# Side chains at a nanobody interface with archaeal translation initiation factor 1A

The target is translation initiation factor 1A from Archaea: MGKNEGRTHDSRRGAPVSYQTKMPNNGEVVGRVSKIVGSTRFLVDCSDGNQRLCIIPGRLRRRFWIKENDVVLVKPWSVQANERGDIVWRYSLMDISKLKNMNMIS

The starting binder is a nanobody, numbered sequentially along its chain: EVQLVESGGRLVRTGGSLRLSCAASGFTSSIKMIGWFRQAPGKEREVVAAITWRAGFAWHADFVKGRFTISRDNAKNTVYLQMNSLKPEDTAVYYCAARVMSAFGRGPEPFAYWGQGTQVTVSS

Structure prediction before any mutation:
Amino acid sequence: MGKNEGRTHDSRRGAPVSYQTKMPNNGEVVGRVSKIVGSTRFLVDCSDGNQRLCIIPGRLRRRFWIKENDVVLVKPWSVQANERGDIVWRYSLMDISKLKNMNMIS
Amino acid sequence: EVQLVESGGRLVRTGGSLRLSCAASGFTSSIKMIGWFRQAPGKEREVVAAITWRAGFAWHADFVKGRFTISRDNAKNTVYLQMNSLKPEDTAVYYCAARVMSAFGRGPEPFAYWGQGTQVTVSS
């Protein structure tokens, strides 16, 4: 039964598992966008209780169309950490359900 | 500068339901989170649930999972604790408390403002 199916080699090496829910780590927080204040600037109400003025970095701007009430992952800046941050991910409805089940949000 | 008033505690039978209310007044724009706590006679105070003021992100302690639900109505500046499937072990004074934003933007502060408490008694 020595089939060589799907294991030969492949150009799929390094293909991302794009469906995995990205989890907060190392000071990251979850938030909900409360207001769009510019093309790359958003007010975000975060799970630690702070409201932050966040930007979306250029590398992510093309991937995500951020709108009000989207749930996002925020990396607070090293300065003004309670007031400022970067949006580093946008969660789908499925991701939100997973986060709720993990007691990361409600 | 933030005042909290609990209401809704009363005597209920095992298996019953009850909703507690926590009405906030004063400088409510400073509130980061509201938490529900309880303290039974001879026991330490324990956190039951918490919710963020602006976004409504909620957390529940494992011992109430599936039975209690925290929620908020910011139009009324009120946070609720819906308690279902009540047990005698849930008998306690229930308090709401608030964490507020620091003027200096520092990290987490303790719950600084507390209500007077409301008694919940669950009988067999």
């Amino acid at each position: 039964m020595g089939k060589n199916e799907g294991r030969t080699h492949d150009s799929r090496r390094g293909a991302p598992v794009s469906y995995q829910t990205k989890m907060p780590n190392n000071g990251e927080v979850v938030g909900r966008v409360s207001k769009i204040v510019g093309s790359t600037r958003f007010l975000v109400d975060c799970s630690d209780g702070n409201q932050r003025l966040c930007i979306i970095p250029g590398r992510l701007r093309r991937r995500f169309w951020i709108k009000e009430n989207d749930v996002v992952l925020v990396k607070p800046w090293s300065v003004q950490a309670n007031e400022r941050g970067d949006i580093v991910w946008r969660y789908s409805l499925m991701d939100i359900s997973k986060l709720k089940n993990m007691n990361m949000i409600s | 500068e933030v005042q909290l008033v609990e209401s809704g505690g009363r005597l209920v039978r095992t298996g019953g339901s009850l909703r507690l209310s926590c009405a906030a007044s004063g400088f409510t724009s400073s509130i980061k989170m509201i938490g529900w706590f309880r303290q039974a006679p001879g026991k330490e105070r324990e956190v039951v649930a918490a919710i963020t003021w602006r976004a409504g992100f909620a957390w529940h302690a494992d011992f109430v999972k599936g039975r209690f639900t925290i929620s908020r109505d910011n139009a009324k500046n009120t946070v609720y604790l819906q308690m279902n499937s009540l047990k005698p072990e849930d008998t306690a004074v229930y308090y709401c408390a608030a964490r507020v934003m620091s003027a200096f933007g520092r990290g987490p502060e303790p719950f600084a403002y507390w209500g007077q408490g409301t008694q919940v008694t669950v009988s067999s």

All structures and binding outcomes here are computed predictions, not measurements.

## The loops facing the target's strands and C-terminal tail

Should A to Q at binder position 55 go into the affinity-maturation round?

Prediction: No; it seems to undermine binding. In the starting design, A55 of CDR2 rests against target D45 and hydrogen-bonds through its backbone to target R32. With glutamine, the binder cannot be placed reliably, perhaps because the longer side chain lacks room. The starting design remains the parent sequence, the best so far and the basis for the next swap.

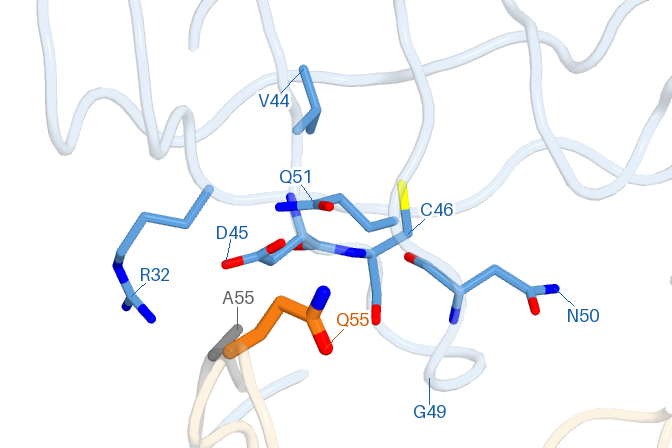
A to Q at position 55, laid onto the parent pose near target R32 and D45, with the old side chain gray, the new one orange and target residues blue. Throughout, dashed lines are the polar contacts of just the one model drawn; the text counts only contacts that most of the models share.

Is R to H at binder position 106 better, worse or the same as the parent sequence?

Prediction: About the same. The backbone of R106 in CDR3 hydrogen-bonds to target N82, whereas histidine makes no lasting contact. Binder K32 also loses its hydrogen bond to target N50, but binder R99 gains one to the backbone of target D48, and binder F104 settles against N82. These changes may cancel out, and the swap is not carried forward.

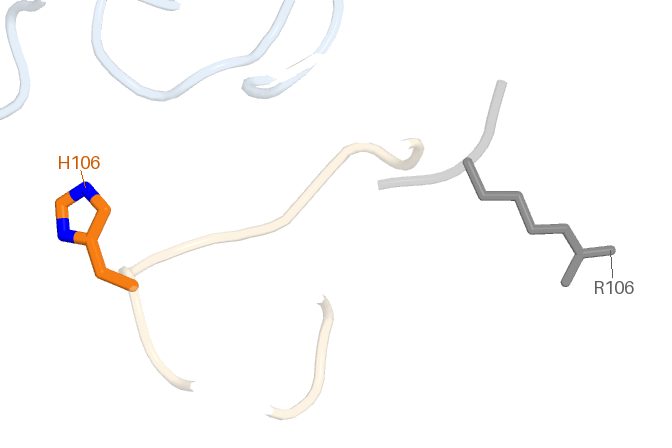
R to H at position 106, with the parent laid onto the new pose and no target residue close enough to draw.

What is the call on K to R at binder position 32, G to R at 56 and A to T at 58 together: keep, cut or indifferent?

Prediction: Keep; modelled binding improves. The pose shifts. Where A58 made a backbone hydrogen bond to target S106, T58 lies against that residue, hydrogen-bonds to the backbone of target N103 and pairs backbone to backbone with target M104. Binder R56 retains a backbone bond to S106, although it brings a positive charge close to the target's R32.

The binder's own R32 only grazes target G49 and Q51, giving up the lysine's hydrogen bond to target N50. Elsewhere, binder R54 gains a salt bridge to target D45, and binder A55 leaves D45 to lean on target R32. A closer fit to the tail and the salt bridge may explain the gain, but no single swap can take the credit. All three enter the parent sequence.

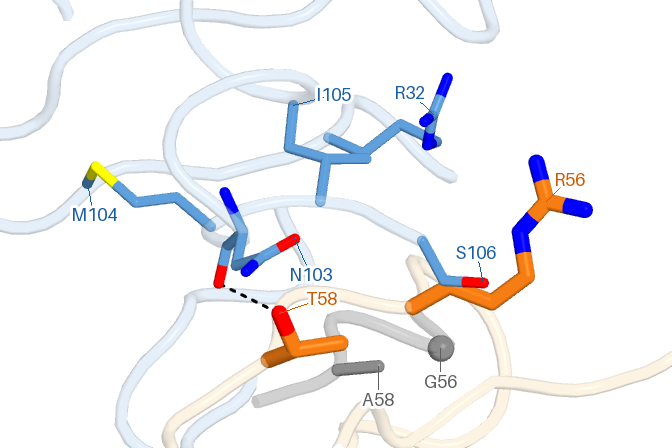
A to T at position 58 and G to R at 56, with target R32 and N103 through S106.

What is the binding consequence of A to T at binder position 55?

Prediction: Greatly reduced binding. Alanine now sits against target R32, and the threonine design has no dependable pose. Since glutamine also does poorly here, the likely lesson is that this spot suits a very small side chain.

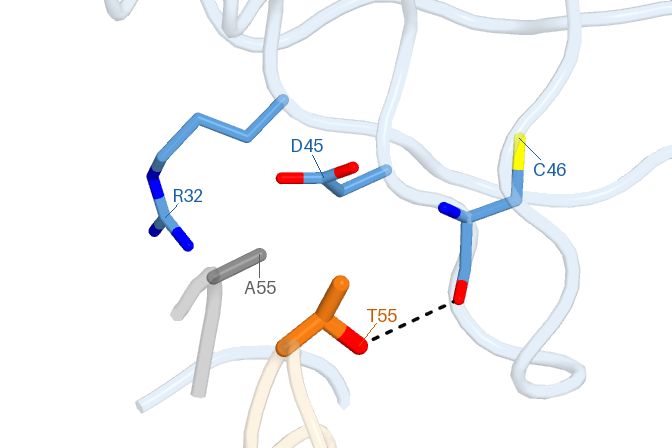
A to T at position 55, beside target R32, D45 and C46.

Would you expect R to H at position 54, F to R at 57 and F to R at 104 to help this binder engage the target?

Prediction: No, they should hinder engagement severely. In the parent sequence, R54 pairs with target D45, F57 lies on a largely nonpolar patch that includes target V30, V71 and I105, and F104 has no stable partner. No trustworthy pose emerges with the swaps. Losing a salt bridge and putting charge on that patch could both hurt, but this design cannot separate the effects.

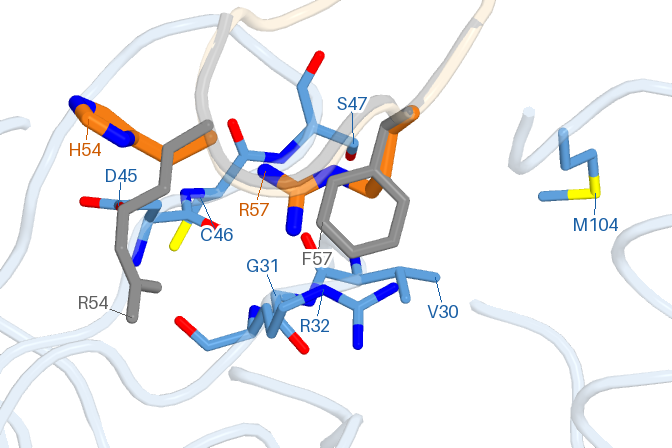
F to R at position 57 and R to H at 54, laid onto the parent pose near target V30, R32 and D45.

Should M to S at binder position 33, R to S at 56 and A to T at 103 go forward?

Prediction: No; they seem to undermine binding badly. In the parent sequence, M33 of CDR1 brushes target S47, D48 and G49, R56 shares a backbone hydrogen bond with target S106, and A103 makes no regular contact. The new design's placement is uncertain. Serine could make the same backbone bond, so these contacts do not readily explain so large a loss.

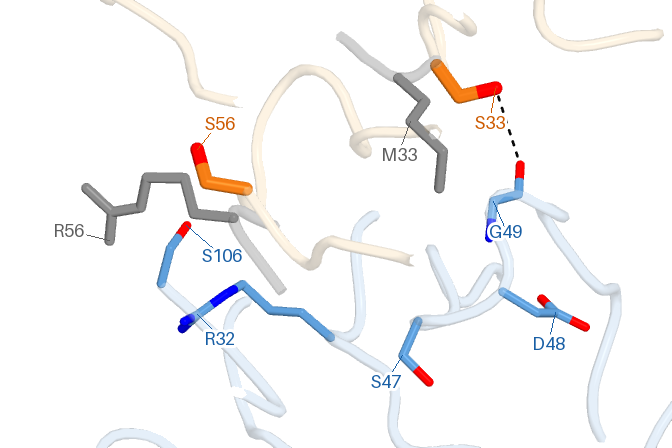
R to S at position 56 and M to S at 33, with target R32, S47, D48, G49 and S106.

## Around target S47 and the nonpolar patch

Is T to Q at binder position 52 better, worse or the same for binding?

Prediction: Far worse. T52 in CDR2 nestles against target S47, and glutamine leaves the binder without a convincing pose. A compact side chain probably fits beside this target loop where a long, flexible one does not.

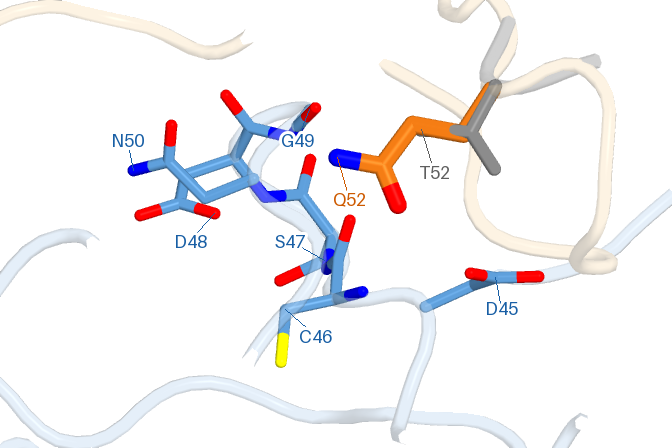
T to Q at position 52, laid onto the parent pose beside target S47, D48 and G49.

Keep, cut or indifferent: F to S at binder position 57?

Prediction: Cut; computed binding worsens sharply. The phenylalanine spans target V30, G31, R32, C46, S47, V71 and I105, linking the strands to the tail. The serine design yields no reliable complex, presumably because a small polar group cannot cover that surface. As a lone swap, it shows that F57 matters in its own right.

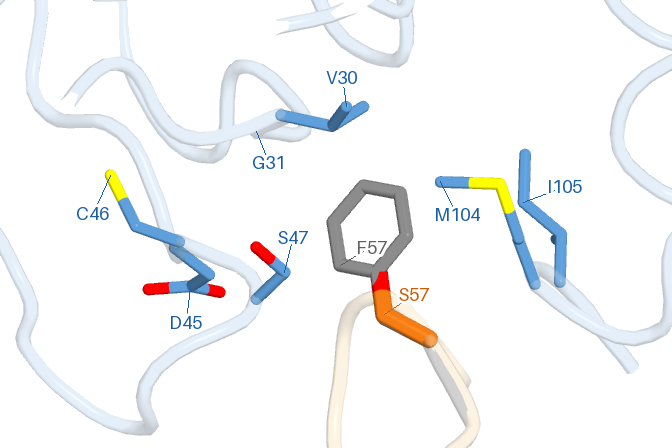
F to S at position 57, laid onto the parent pose near target V30, G31, C46 and I105.

What happens to binding with F to S at binder position 57, T to I at 58 and F to L at 104?

Prediction: Greatly reduced binding. The design removes the ring from the nonpolar patch and the threonine hydroxyl from beside the target's tail, while F104 has no persistent contact to lose. Its pose is unresolved. Serine at 57 is already very damaging alone, so we learn little about the other two swaps, except that they do not rescue it.

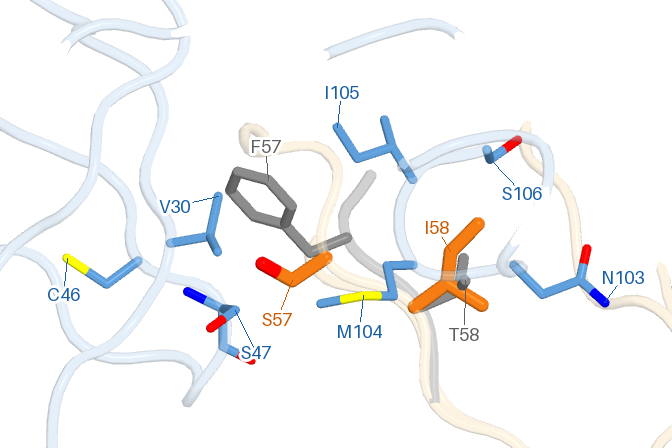
F to S at position 57 and T to I at 58, laid onto the parent pose near target V30, C46 and N103 through S106.

Would you expect S to Q at binder position 102 to help engagement?

Prediction: No, engagement seems unaffected. Neither residue at this CDR3 position stays in contact with the target. Binder R72, in the framework, picks up a backbone hydrogen bond to target S106 without evident benefit, and the parent sequence keeps its serine.

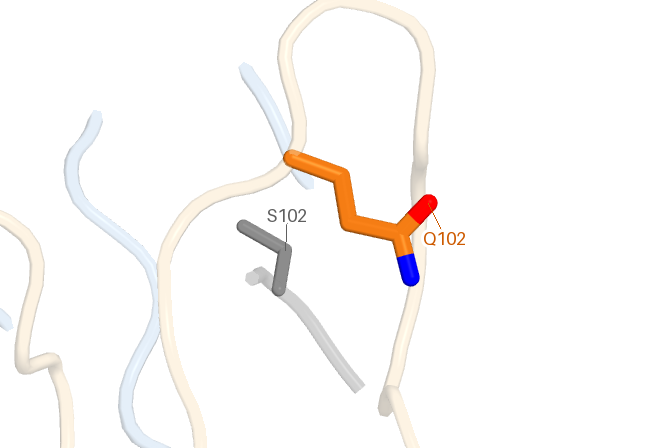
S to Q at position 102, with the parent laid onto the new pose and no target residue near enough to show.

Does F to H at binder position 57 belong in the affinity-maturation round?

Prediction: No; it seems to weaken binding greatly. Histidine preserves a flat ring where phenylalanine covers target V30, V71 and I105, yet no credible pose results. It is smaller and more polar, so together with the serine result this suggests that the patch needs hydrophobic bulk.

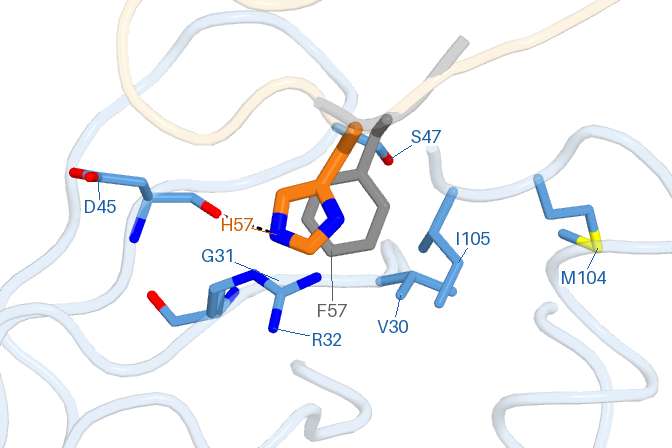
F to H at position 57, among target V30, G31, R32, S47 and I105.

Is a design with T to H at binder position 52, T to Y at 58 and A to Y at 103 better, worse or the same?

Prediction: Much worse. Rings replace the threonine against target S47, the threonine along the target's tail, and an alanine with no settled contact. The binder can no longer be positioned with confidence. Crowding is plausible and would agree with the glutamine result at 52, but the blame cannot be assigned to one swap.

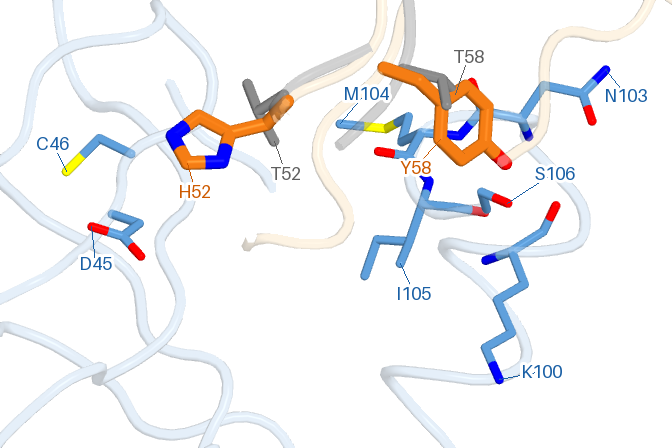
T to Y at position 58 and T to H at 52, laid onto the parent pose near target D45, C46 and N103 through S106.

## CDR1, CDR3 and the turn around target D48

What is your call on R to T at binder position 32: keep, cut or indifferent?

Prediction: Cut; binding is expected to worsen. This CDR1 arginine only skims target G49 and Q51, yet the threonine design has no well-defined pose. Such light contacts leave the loss largely unexplained.

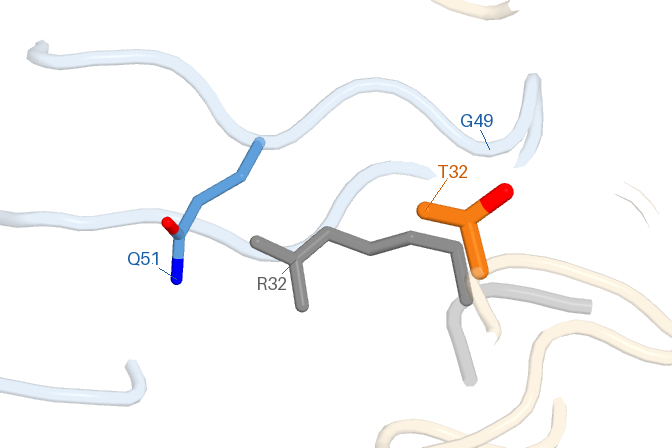
R to T at binder position 32, near target G49 and Q51.

How would you sum up the effect of R to K at binder position 99?

Prediction: Essentially unaltered binding. R99 in CDR3 hydrogen-bonds to the backbone of target D48, while lysine only just reaches that residue. The bond may be worth little here, or the retained positive charge may suffice. The parent sequence keeps arginine.

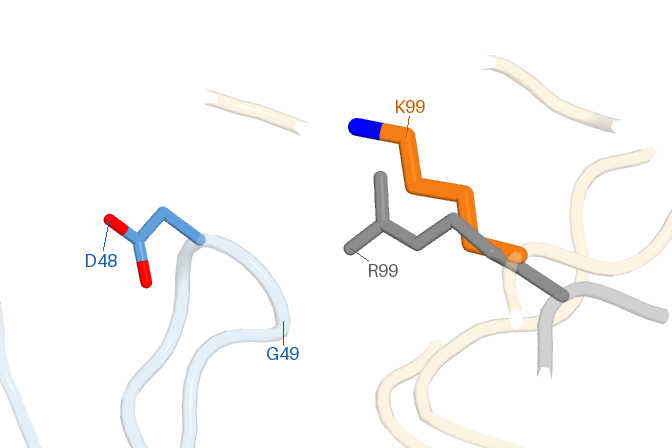
R to K at position 99, beside target D48 and G49.

Would you expect F to G at position 104 to help this binder engage the target?

Prediction: Yes, it should help a great deal. The phenylalanine has no consistent contact, and glycine merely brushes target N82. The new hydrogen bonds appear elsewhere: binder R99 reaches the backbone of target G49, binder R56 reaches the backbone of target S106, and binder R72 makes a backbone bond to S106. Removing the bulky ring, or adding glycine's flexibility, may let CDR3 and its neighbours settle more favorably. This design becomes the parent sequence.

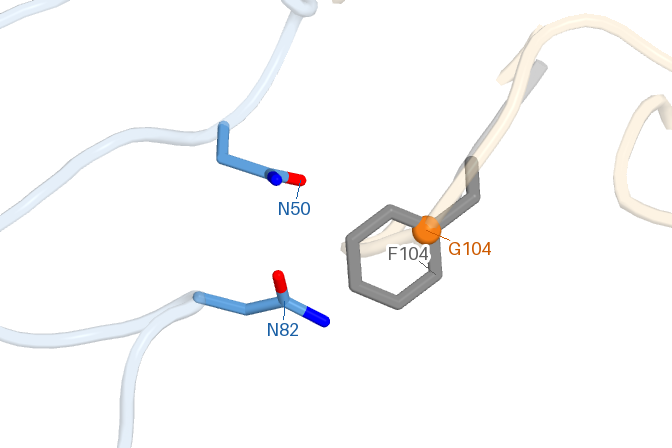
F to G at position 104, with target N50 and N82.

Should P to L at binder position 110 be taken forward?

Prediction: Yes; it seems to boost binding. Neither residue at this CDR3 position holds a contact with the target, so the contacts offer no explanation. Releasing proline's backbone constraint might help the loop take a suitable shape. L110 joins the parent sequence.

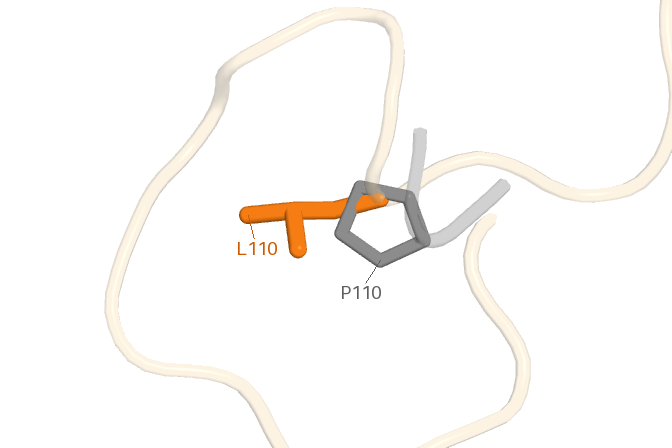
P to L at position 110, with no target residue close enough to appear.

Is G to L at binder position 107 better, worse or the same as the parent sequence?

Prediction: Far worse. Glycine has no regular target partner, whereas leucine presses against target G49 and N50. Meanwhile binder R99 loses its packing against G49 and its hydrogen bonds to N50 and the G49 backbone. Leucine appears to displace the arginine, trading well-matched polar contacts for a greasy one, and the loop may also miss glycine's flexibility. G107 stays.

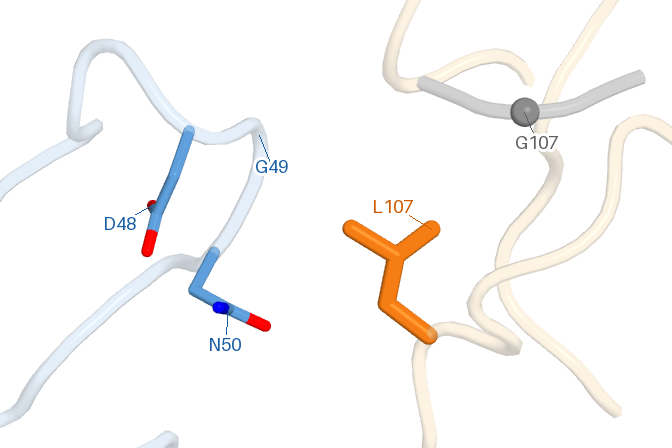
G to L at position 107, with the parent laid onto the new pose beside target D48, G49 and N50.

## The whole interface

The best design in this series carries K to R at position 32, G to R at 56, A to T at 58, F to G at 104 and P to L at 110. It ranks far above the start in predicted binding, and its interface is modelled with confidence.

Its sequence is: EVQLVESGGRLVRTGGSLRLSCAASGFTSSIRMIGWFRQAPGKEREVVAAITWRARFTWHADFVKGRFTISRDNAKNTVYLQMNSLKPEDTAVYYCAARVMSAGGRGPELFAYWGQGTQVTVSS

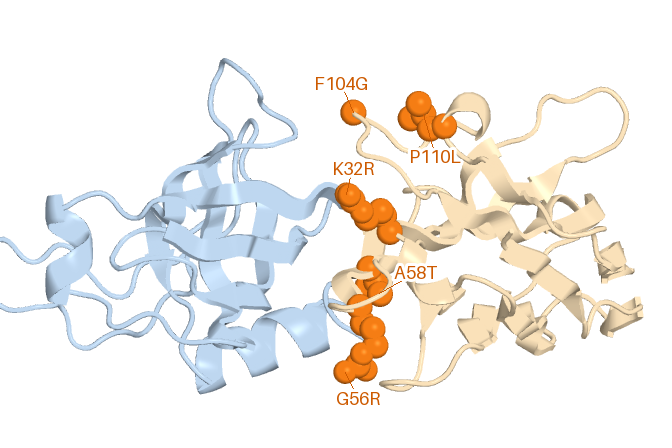
The whole final complex, with the target pale blue, the binder pale orange and the side chains that differ from the start as orange spheres.

So what does this target want from a binder? The predictions favor an interface anchored by CDR2. A large hydrophobic ring, F57, covers the patch around target V30, V71 and I105, while the positive R54 pairs with target D45. Compact residues sit alongside, T52 against target S47 and A55 against target R32. Binder R56 and T58 hold the target's tail largely through its backbone, though their benefit is seen only jointly with arginine at binder position 32.

In CDR3, the predictions favor glycine at 104 and 107, leucine over proline at 110, and room for R99 to hydrogen-bond with target D48, G49 and N50. Lysine at 99 does about as well in an earlier parent sequence. The predictions argue against small or polar residues at binder position 57, larger ones at 52 or 55, threonine at 32, and bulk at 107 that competes with R99.